The starting design was a nanobody set against a phytanoyl-CoA dioxygenase family protein from Phenylobacterium sp., making contact mainly through CDR2 and CDR3. All structures and outcomes here were computed, so the verdicts on binding reflect how modelled interfaces were rated, with nothing measured.

Target sequence: MAAQCSFSAPDGLSRPRLLWSLPAILWHTDVPRAPQAGCPGVQVFTFLSPVGPGAGGTLVAAGSHRLLNDEGELRSKAIKARLRALPPFARLMDPAHPDRPAAPGPLGEADGVPIEVVELTGAPGDLLLMDMRALHTAAPNASAAPRLMMTWRFLGEG

Starting nanobody: QVQLVESGGGLVQAGGSLRLSCAASGRTSSISLMGWFRQAPGKEREFVAVVLVFNDDEDYAHSVKGRFTISRDNAKNTVYLQMNSLKPEDTAVYYCAVSLGHPHIDNIQYWGQGTQVTVSS

Folding the sequences together gives this model.
């Protein structure tokens, strides 16, 4: 079990407010380098500052963990390669894709599983739990205030 | 504090290859992301490639995918960029970059001094 404190500064040190955009890169999982079969564990997020929409909260491809319930390679690079072949993720991860979504929301189905991009928001002290197989990424902080979060990873015991 | 030292830049003909290296020293235990950005004359600095330390996941700018490969030597806190099939539009100053703690490309805390890559036609 390890705790991390993370900080995301607001944009605009030398320019106007950053326009928020849906990231195409660094979608990843936090699965250990030598993952075990099945659910590897949970990641817990808590907010140390208020985090509203567009304020740099983590983006999660909700449902993505359900595509990884069967046996197979769970390391992030391999998962990304596998998922990129599926239309919702191909659109999400290619910044030049003509049908790429501009905002969080439904991406469509992959192998019968509905996939949706969800922005994690909350008040100080809120807890959010995420399956460590869930694909996620950092988002720009287009707000006027720093984002402060802590995260813990609890590996499964079986 | 983290110090970053790049090497491997130079002049190369189109179609050629170069390998950039960046060694990190100092307080390196918190490095979560290592990567490369570049800045061509008159343009803004742009993302090229990154690798996440804890899971070795990597990502690339669309313009370099398939031609460039990022890799890392964990024992030496060193990141490499193998650049193949180089084009004149790859001409730029290439910067090593690291993020500490939470791995965000919007959260780069340390930059190298840069190394020039020039690709002639």
């Amino acid at each position: 079990m390890a705790a991390q404190c993370s900080f995301s500064a607001p944009d605009g040190l030398s320019r106007p407010r950053l326009l928020w955009s849906l990231p195409a890169i660094l979608w990843h999982t936090d699965v250990p380098r030598a993952p075990q079969a099945g659910c590897p564990g949970v990641q817990v997020f808590t907010f140390l500052s208020p985090v509203g929409p567009g304020a740099g909260g983590t983006l999660v491809a909700a449902g993505s963990h359900r595509l990884l319930n069967d046996e197979g390679e769970l390391r992030s690079k391999a998962i990304k390669a596998r998922l990129r072949a599926l239309p919702p993720f191909a659109r999400l991860m290619d910044p030049a894709h003509p049908d790429r979504p501009a905002a969080p929301g439904p991406l469509g189905e992959a192998d019968g599983v509905p996939i949706e991009v969800v922005e994690l928001t909350g008040a100080p002290g809120d807890l959010l739990l995420m399956d460590m197989r869930a694909l996620h990424t950092a988002a720009p902080n287009a707000s006027a205030a720093p984002r402060l979060m802590m995260t813990w990873r609890f590996l499964g015991e079986g | 504090q983290v110090q970053l030292v790049e090497s491997g830049g130079g002049l190369v003909q189109a179609g050629g290859s170069l390998r950039l290296s960046c060694a990190a020293s100092g307080r390196t235990s918190s490095i979560s992301l290592m990567g490369w950005f570049r800045q061509a004359p008159g343009k803004e600095r742009e993302f090229v490639a990154v690798v996440l330390v804890f899971n070795d996941d990597e990502d690339y700018a669309h313009s370099v995918k398939g031609r460039f490969t990022i890799s890392r030597d964990n024992a030496k806190n060193t990141v490499y960029l193998q650049m193949n099939s180089l084009k004149p539009e790859d001409t730029a100053v290439y910067y090593c970059a690291v993020s500490l703690g939470h791995p965000h490309i919007d959260n780069i805390q340390y930059w190298g001094q840069g190394t020039q890559v020039t690709v002639s036609s």

Numbering is sequential along each chain, with no antibody scheme applied. In CDR2, Asp57, Glu58 and Asp59 faced a helical patch of the target carrying Ser76, Lys77 and Lys80. The nanobody's Phe47, Val50, Leu52 and Ile105 rested on a target loop around Ile25 and Leu26, while CDR3 also reached the target's N-terminal stretch and Ala138. Each candidate was built on the best design so far, the baseline.

The first candidate, E58W/D106I, was predicted to be severely damaging. Glu58 had formed a salt bridge with the target's Lys77, whereas Asp106 in CDR3 only grazed target Pro140. No reliable pose emerged, but replacing a lysine's charge partner with a bulky indole seemed the likelier cause.

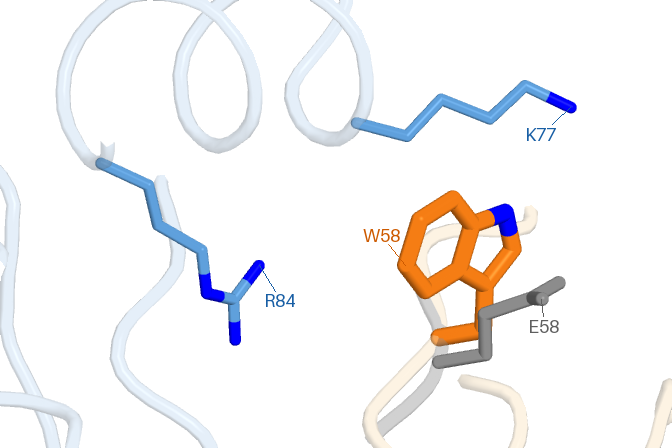
E58W near target Lys77 and Arg84, with the old side chain gray, the new one orange and target residues blue. Only one of the repeated predictions is pictured each time, with dashes for its possible hydrogen bonds; some don't hold up in repeat predictions, and the text doesn't count them.

D57L/E58Q/D59G was predicted to destabilize the complex greatly. Asp57 and Asp59 had both paired with target Lys80, and they hydrogen-bonded to its Ser76 and Leu26 backbone, respectively. The model could not place this variant convincingly, plausibly because the whole acidic run facing the lysines had been neutralized.

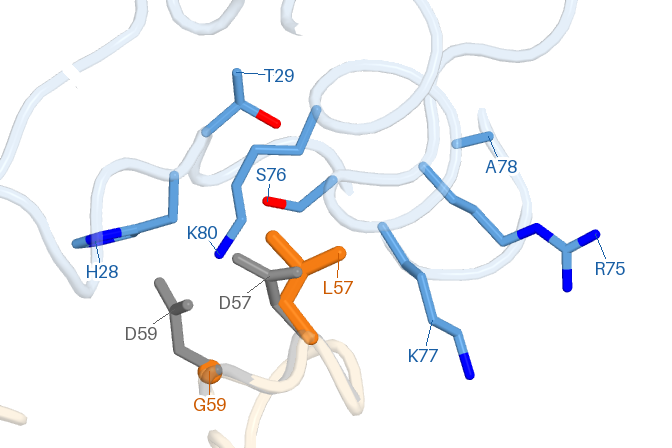
D57L and D59G laid onto the earlier pose, near target Ser76, Lys77 and Lys80.

For V50I/D59L/D106S, the prediction was again heavy damage, with the pose left uncertain. Val50 in CDR2 had touched target Leu26, and isoleucine added a little bulk there. Leucine at 59 is about the size of aspartate but offers neither a salt bridge nor a side-chain hydrogen bond, making it a suspect.

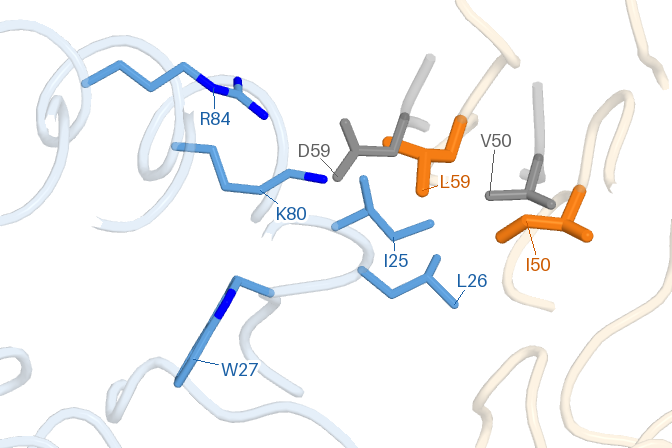
D59L and V50I beside target Ile25, Leu26 and Lys80.

D57Q/I105N was predicted to be very damaging. In a shifted pose, Gln57 hydrogen-bonded to target Thr29 but gave up the Lys80 salt bridge, and polar Asn105 lay against Leu26 instead of Ile25. The nanobody's Leu52 and Asp59 also lost their packing on that loop. New contacts around the target's Val31 to Arg33 apparently could not compensate.

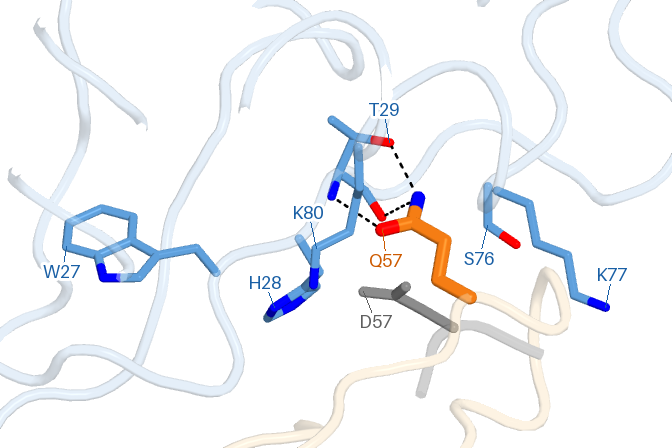
D57Q among target His28, Thr29, Ser76 and Lys80.

F54G/G101M was predicted to be tolerated, leaving things about level, and was not kept. Glycine gave up the contact between Phe54 in CDR2 and target Asp30, while Met101 in CDR3 gained one with target Phe7. Either both changes mattered little or they offset each other.

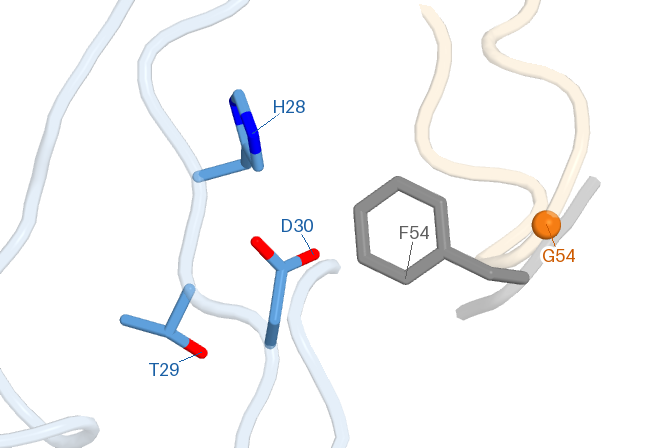
F54G next to target His28, Thr29 and Asp30.

A large destabilization was predicted for F54D/D59M/H104V, which found no dependable pose. It put a negative charge where the nanobody had touched target Asp30, removed a partner of Lys80, and replaced the histidine resting on Ala138. Repulsion and a lost salt bridge were both plausible causes.

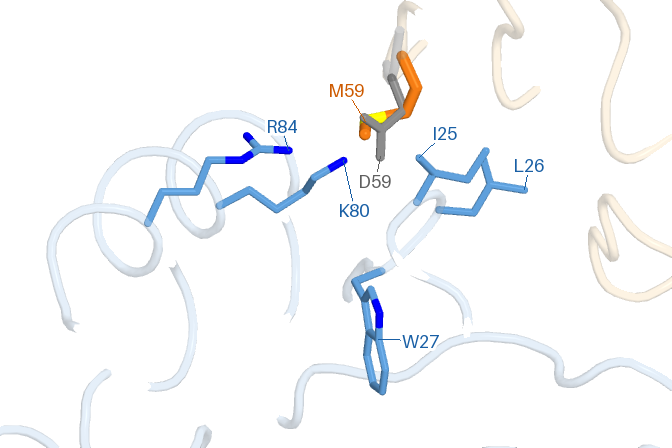
D59M near target Ile25, Leu26 and Lys80.

E58R/I105L was predicted to be damaging. Arg58 lost the salt bridge to target Lys77 and only brushed Lys80, while Leu105 kept Ile25 and added Leu26. With that hydrophobic contact preserved, the charge reversal beside the lysines was the more natural explanation.

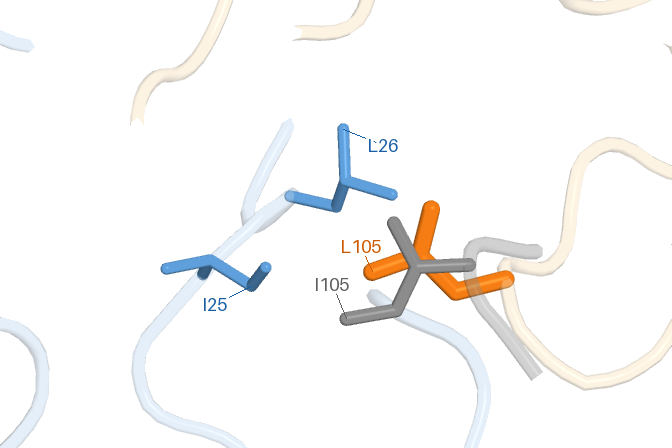
I105L against target Ile25 and Leu26.

D57Q/H102Q was predicted to destabilize the complex badly, and its placement was unresolved. His102 in CDR3 had rested on target Ser6. Both candidates carrying Gln57 had now fared very poorly, suggesting that an amide could not replace the carboxylate facing Lys80, although neither tested it alone.

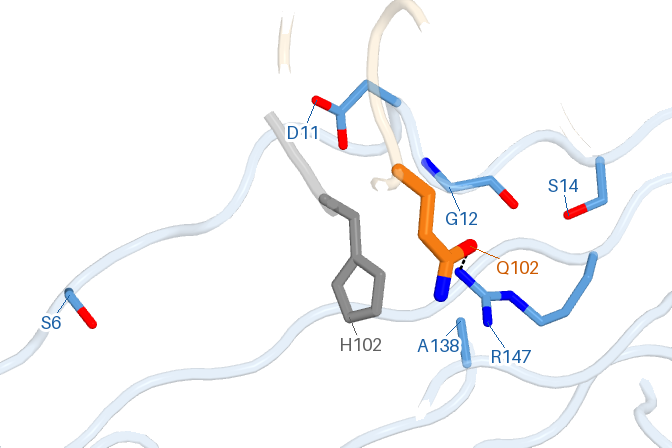
H102Q near target Ser6, Asp11, Ala138 and Arg147.

With D57H/E58S/D59P, the predicted damage was also severe, and no trustworthy pose was found. The acidic partners of target Lys77 and Lys80 were gone again, and proline may additionally have distorted the nanobody backbone.

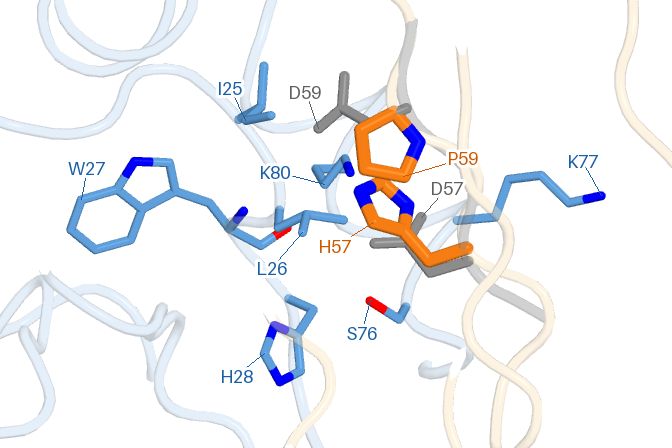
D57H and D59P laid onto the earlier pose, near target Leu26, Ser76, Lys77 and Lys80.

L52V/N107M was predicted to destabilize the complex. The shorter Val52 still reached target Leu26 but no longer His28, and neighboring Asn55 lost its hold on target Thr29 and Ser76. In CDR3, Met107 could not reproduce the hydrogen bond from Asn107 to the target's Phe7 backbone and merely skimmed Ala9. Either loss could have contributed.

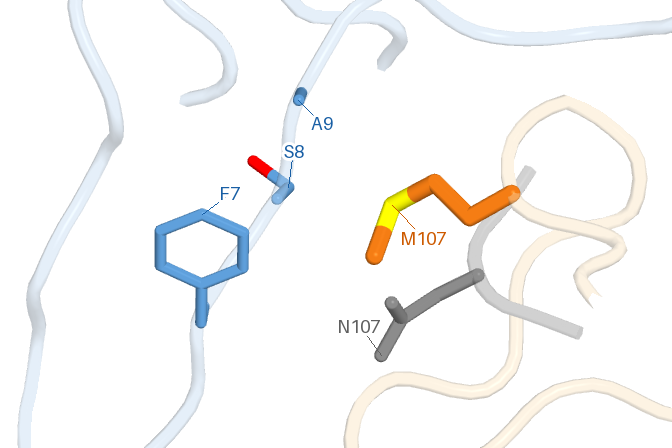
N107M alongside target Phe7, Ser8 and Ala9.

E58D/H104S was predicted to be advantageous and became the baseline. Asp58, shorter but still acidic, kept the salt bridge to target Lys77 and the backbone hydrogen bond to Lys80. Ser104 made only light contact with target Ala138 and Ala139, and nearby His102 gained a hydrogen bond to the Ala139 backbone. The smaller residue may have let CDR3 settle, though the two mutations were not separated.

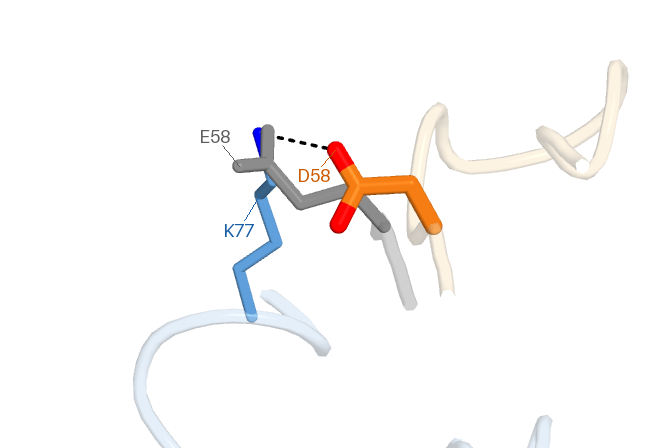
E58D facing target Lys77.

On that new baseline, H102S/S104F was predicted to be damaging. His102 had lain against the target's Ser6, Ser8, Ala138 and Arg147, and serine retained only a hydrogen bond to Arg147, losing the one to Ala139. Phe104 spread over target Ser8 and Ala138 through Pro140, yet the added packing apparently did not make up for the emptier position 102.

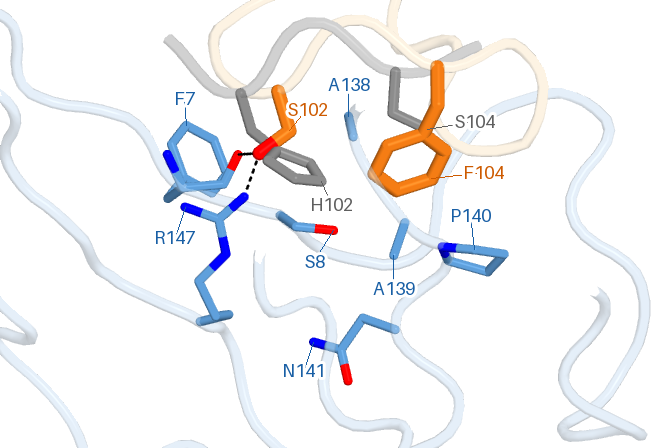
H102S and S104F near target Ser8, Ala138, Pro140 and Arg147.

L52I/F54N was predicted to stabilize the complex, and both mutations were carried forward. Ile52 preserved the contacts with target Leu26 and His28, and Leu33 in CDR1 joined in on Leu26. Asn54 traded aromatic packing against target Asp30 and Arg153 for a hydrogen bond to Asp30, a reasonable match for a charged surface. These gains seemingly outweighed His102 losing its Ala139 bond and Arg147 packing.

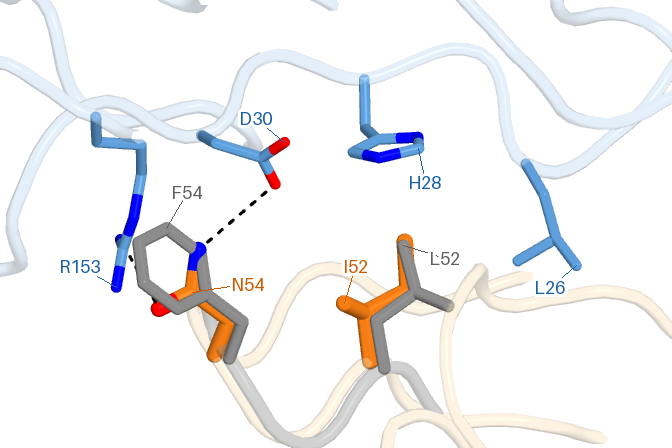
F54N and L52I with target Leu26, His28, Asp30 and Arg153.

H102L/D106T/N107Q was predicted to be advantageous and replaced the baseline. The pose shifted, giving CDR3 different partners on the target. Leu102 left Ser6 to pack on Ala138 and Arg147, with a main-chain hydrogen bond to Asp11. Thr106 moved from Pro140 to Arg17, and Gln107 exchanged the Phe7 backbone for that of Arg15 while resting on Ser14. This arrangement probably seated the loop better, but no single mutation could be credited.

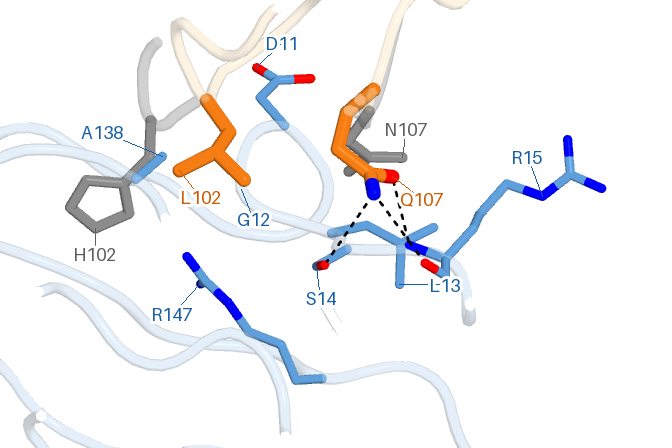
H102L and N107Q near target Asp11, Ser14, Arg15, Ala138 and Arg147.

N54R/D59T/L100F was predicted to destabilize the complex sharply. Asn54 had no persistent contact in this baseline, and arginine there reached target Asp30 but brought positive charge close to Arg153. Thr59 still touched target Ile25 but lost the Lys80 salt bridge and the Leu26 backbone bond. In CDR3, Phe100 lacked even the faint contact Leu100 had made with target Asp11. The pose moved and Val50 and Asp58 lost contacts too, consistent with Asp59 having anchored CDR2.

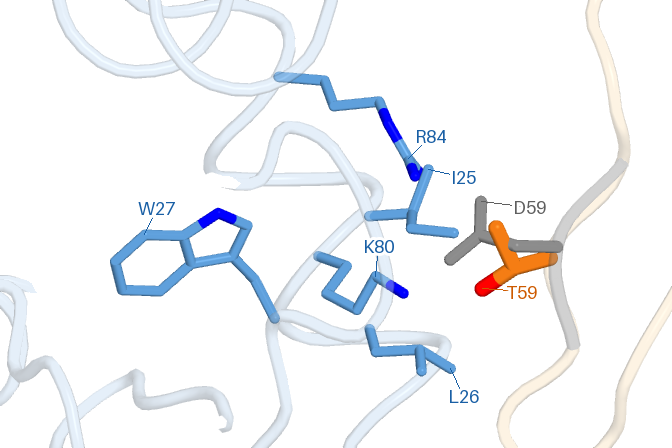
D59T beside target Ile25, Leu26 and Lys80.

The best design overall therefore carried L52I/F54N/E58D/H102L/H104S/D106T/N107Q. It was predicted to be far more stable in complex than the start, with a confidently modelled interface.

Final nanobody: QVQLVESGGGLVQAGGSLRLSCAASGRTSSISLMGWFRQAPGKEREFVAVVIVNNDDDDYAHSVKGRFTISRDNAKNTVYLQMNSLKPEDTAVYYCAVSLGLPSITQIQYWGQGTQVTVSS

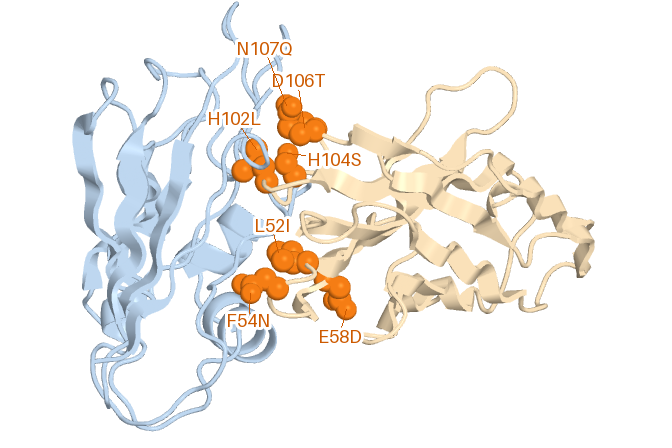
The whole final complex, with the target pale blue, the nanobody pale orange and side chains that differ from the start as orange spheres.

For this target, the predictions favor an acidic run at binder positions 57 to 59, facing the target's helical Lys77 and Lys80: aspartate at 57 and 59, and aspartate or glutamate at 58. Every candidate that removed one of those charges fared worse, though always alongside other mutations. The target's Ile25 and Leu26 are best covered by hydrophobic side chains at binder positions 33, 47, 50, 52 and 105, with 52 long enough to reach His28, while Asn55 bonds to the target's Thr29 backbone.

CDR3 appears more adaptable. The favored combination has leucine at 102 against target Ala138 and Arg147, a small serine at 104, and neutral polar residues at 106 and 107 along the target's Ser14 to Arg17. Position 54 seems not to need an aromatic ring and is probably best left uncharged, given target Asp30 and Arg153 nearby. Above all, the predictions argue against neutralizing or reversing the CDR2 acids, and they suggest caution about shrinking positions 52 or 102.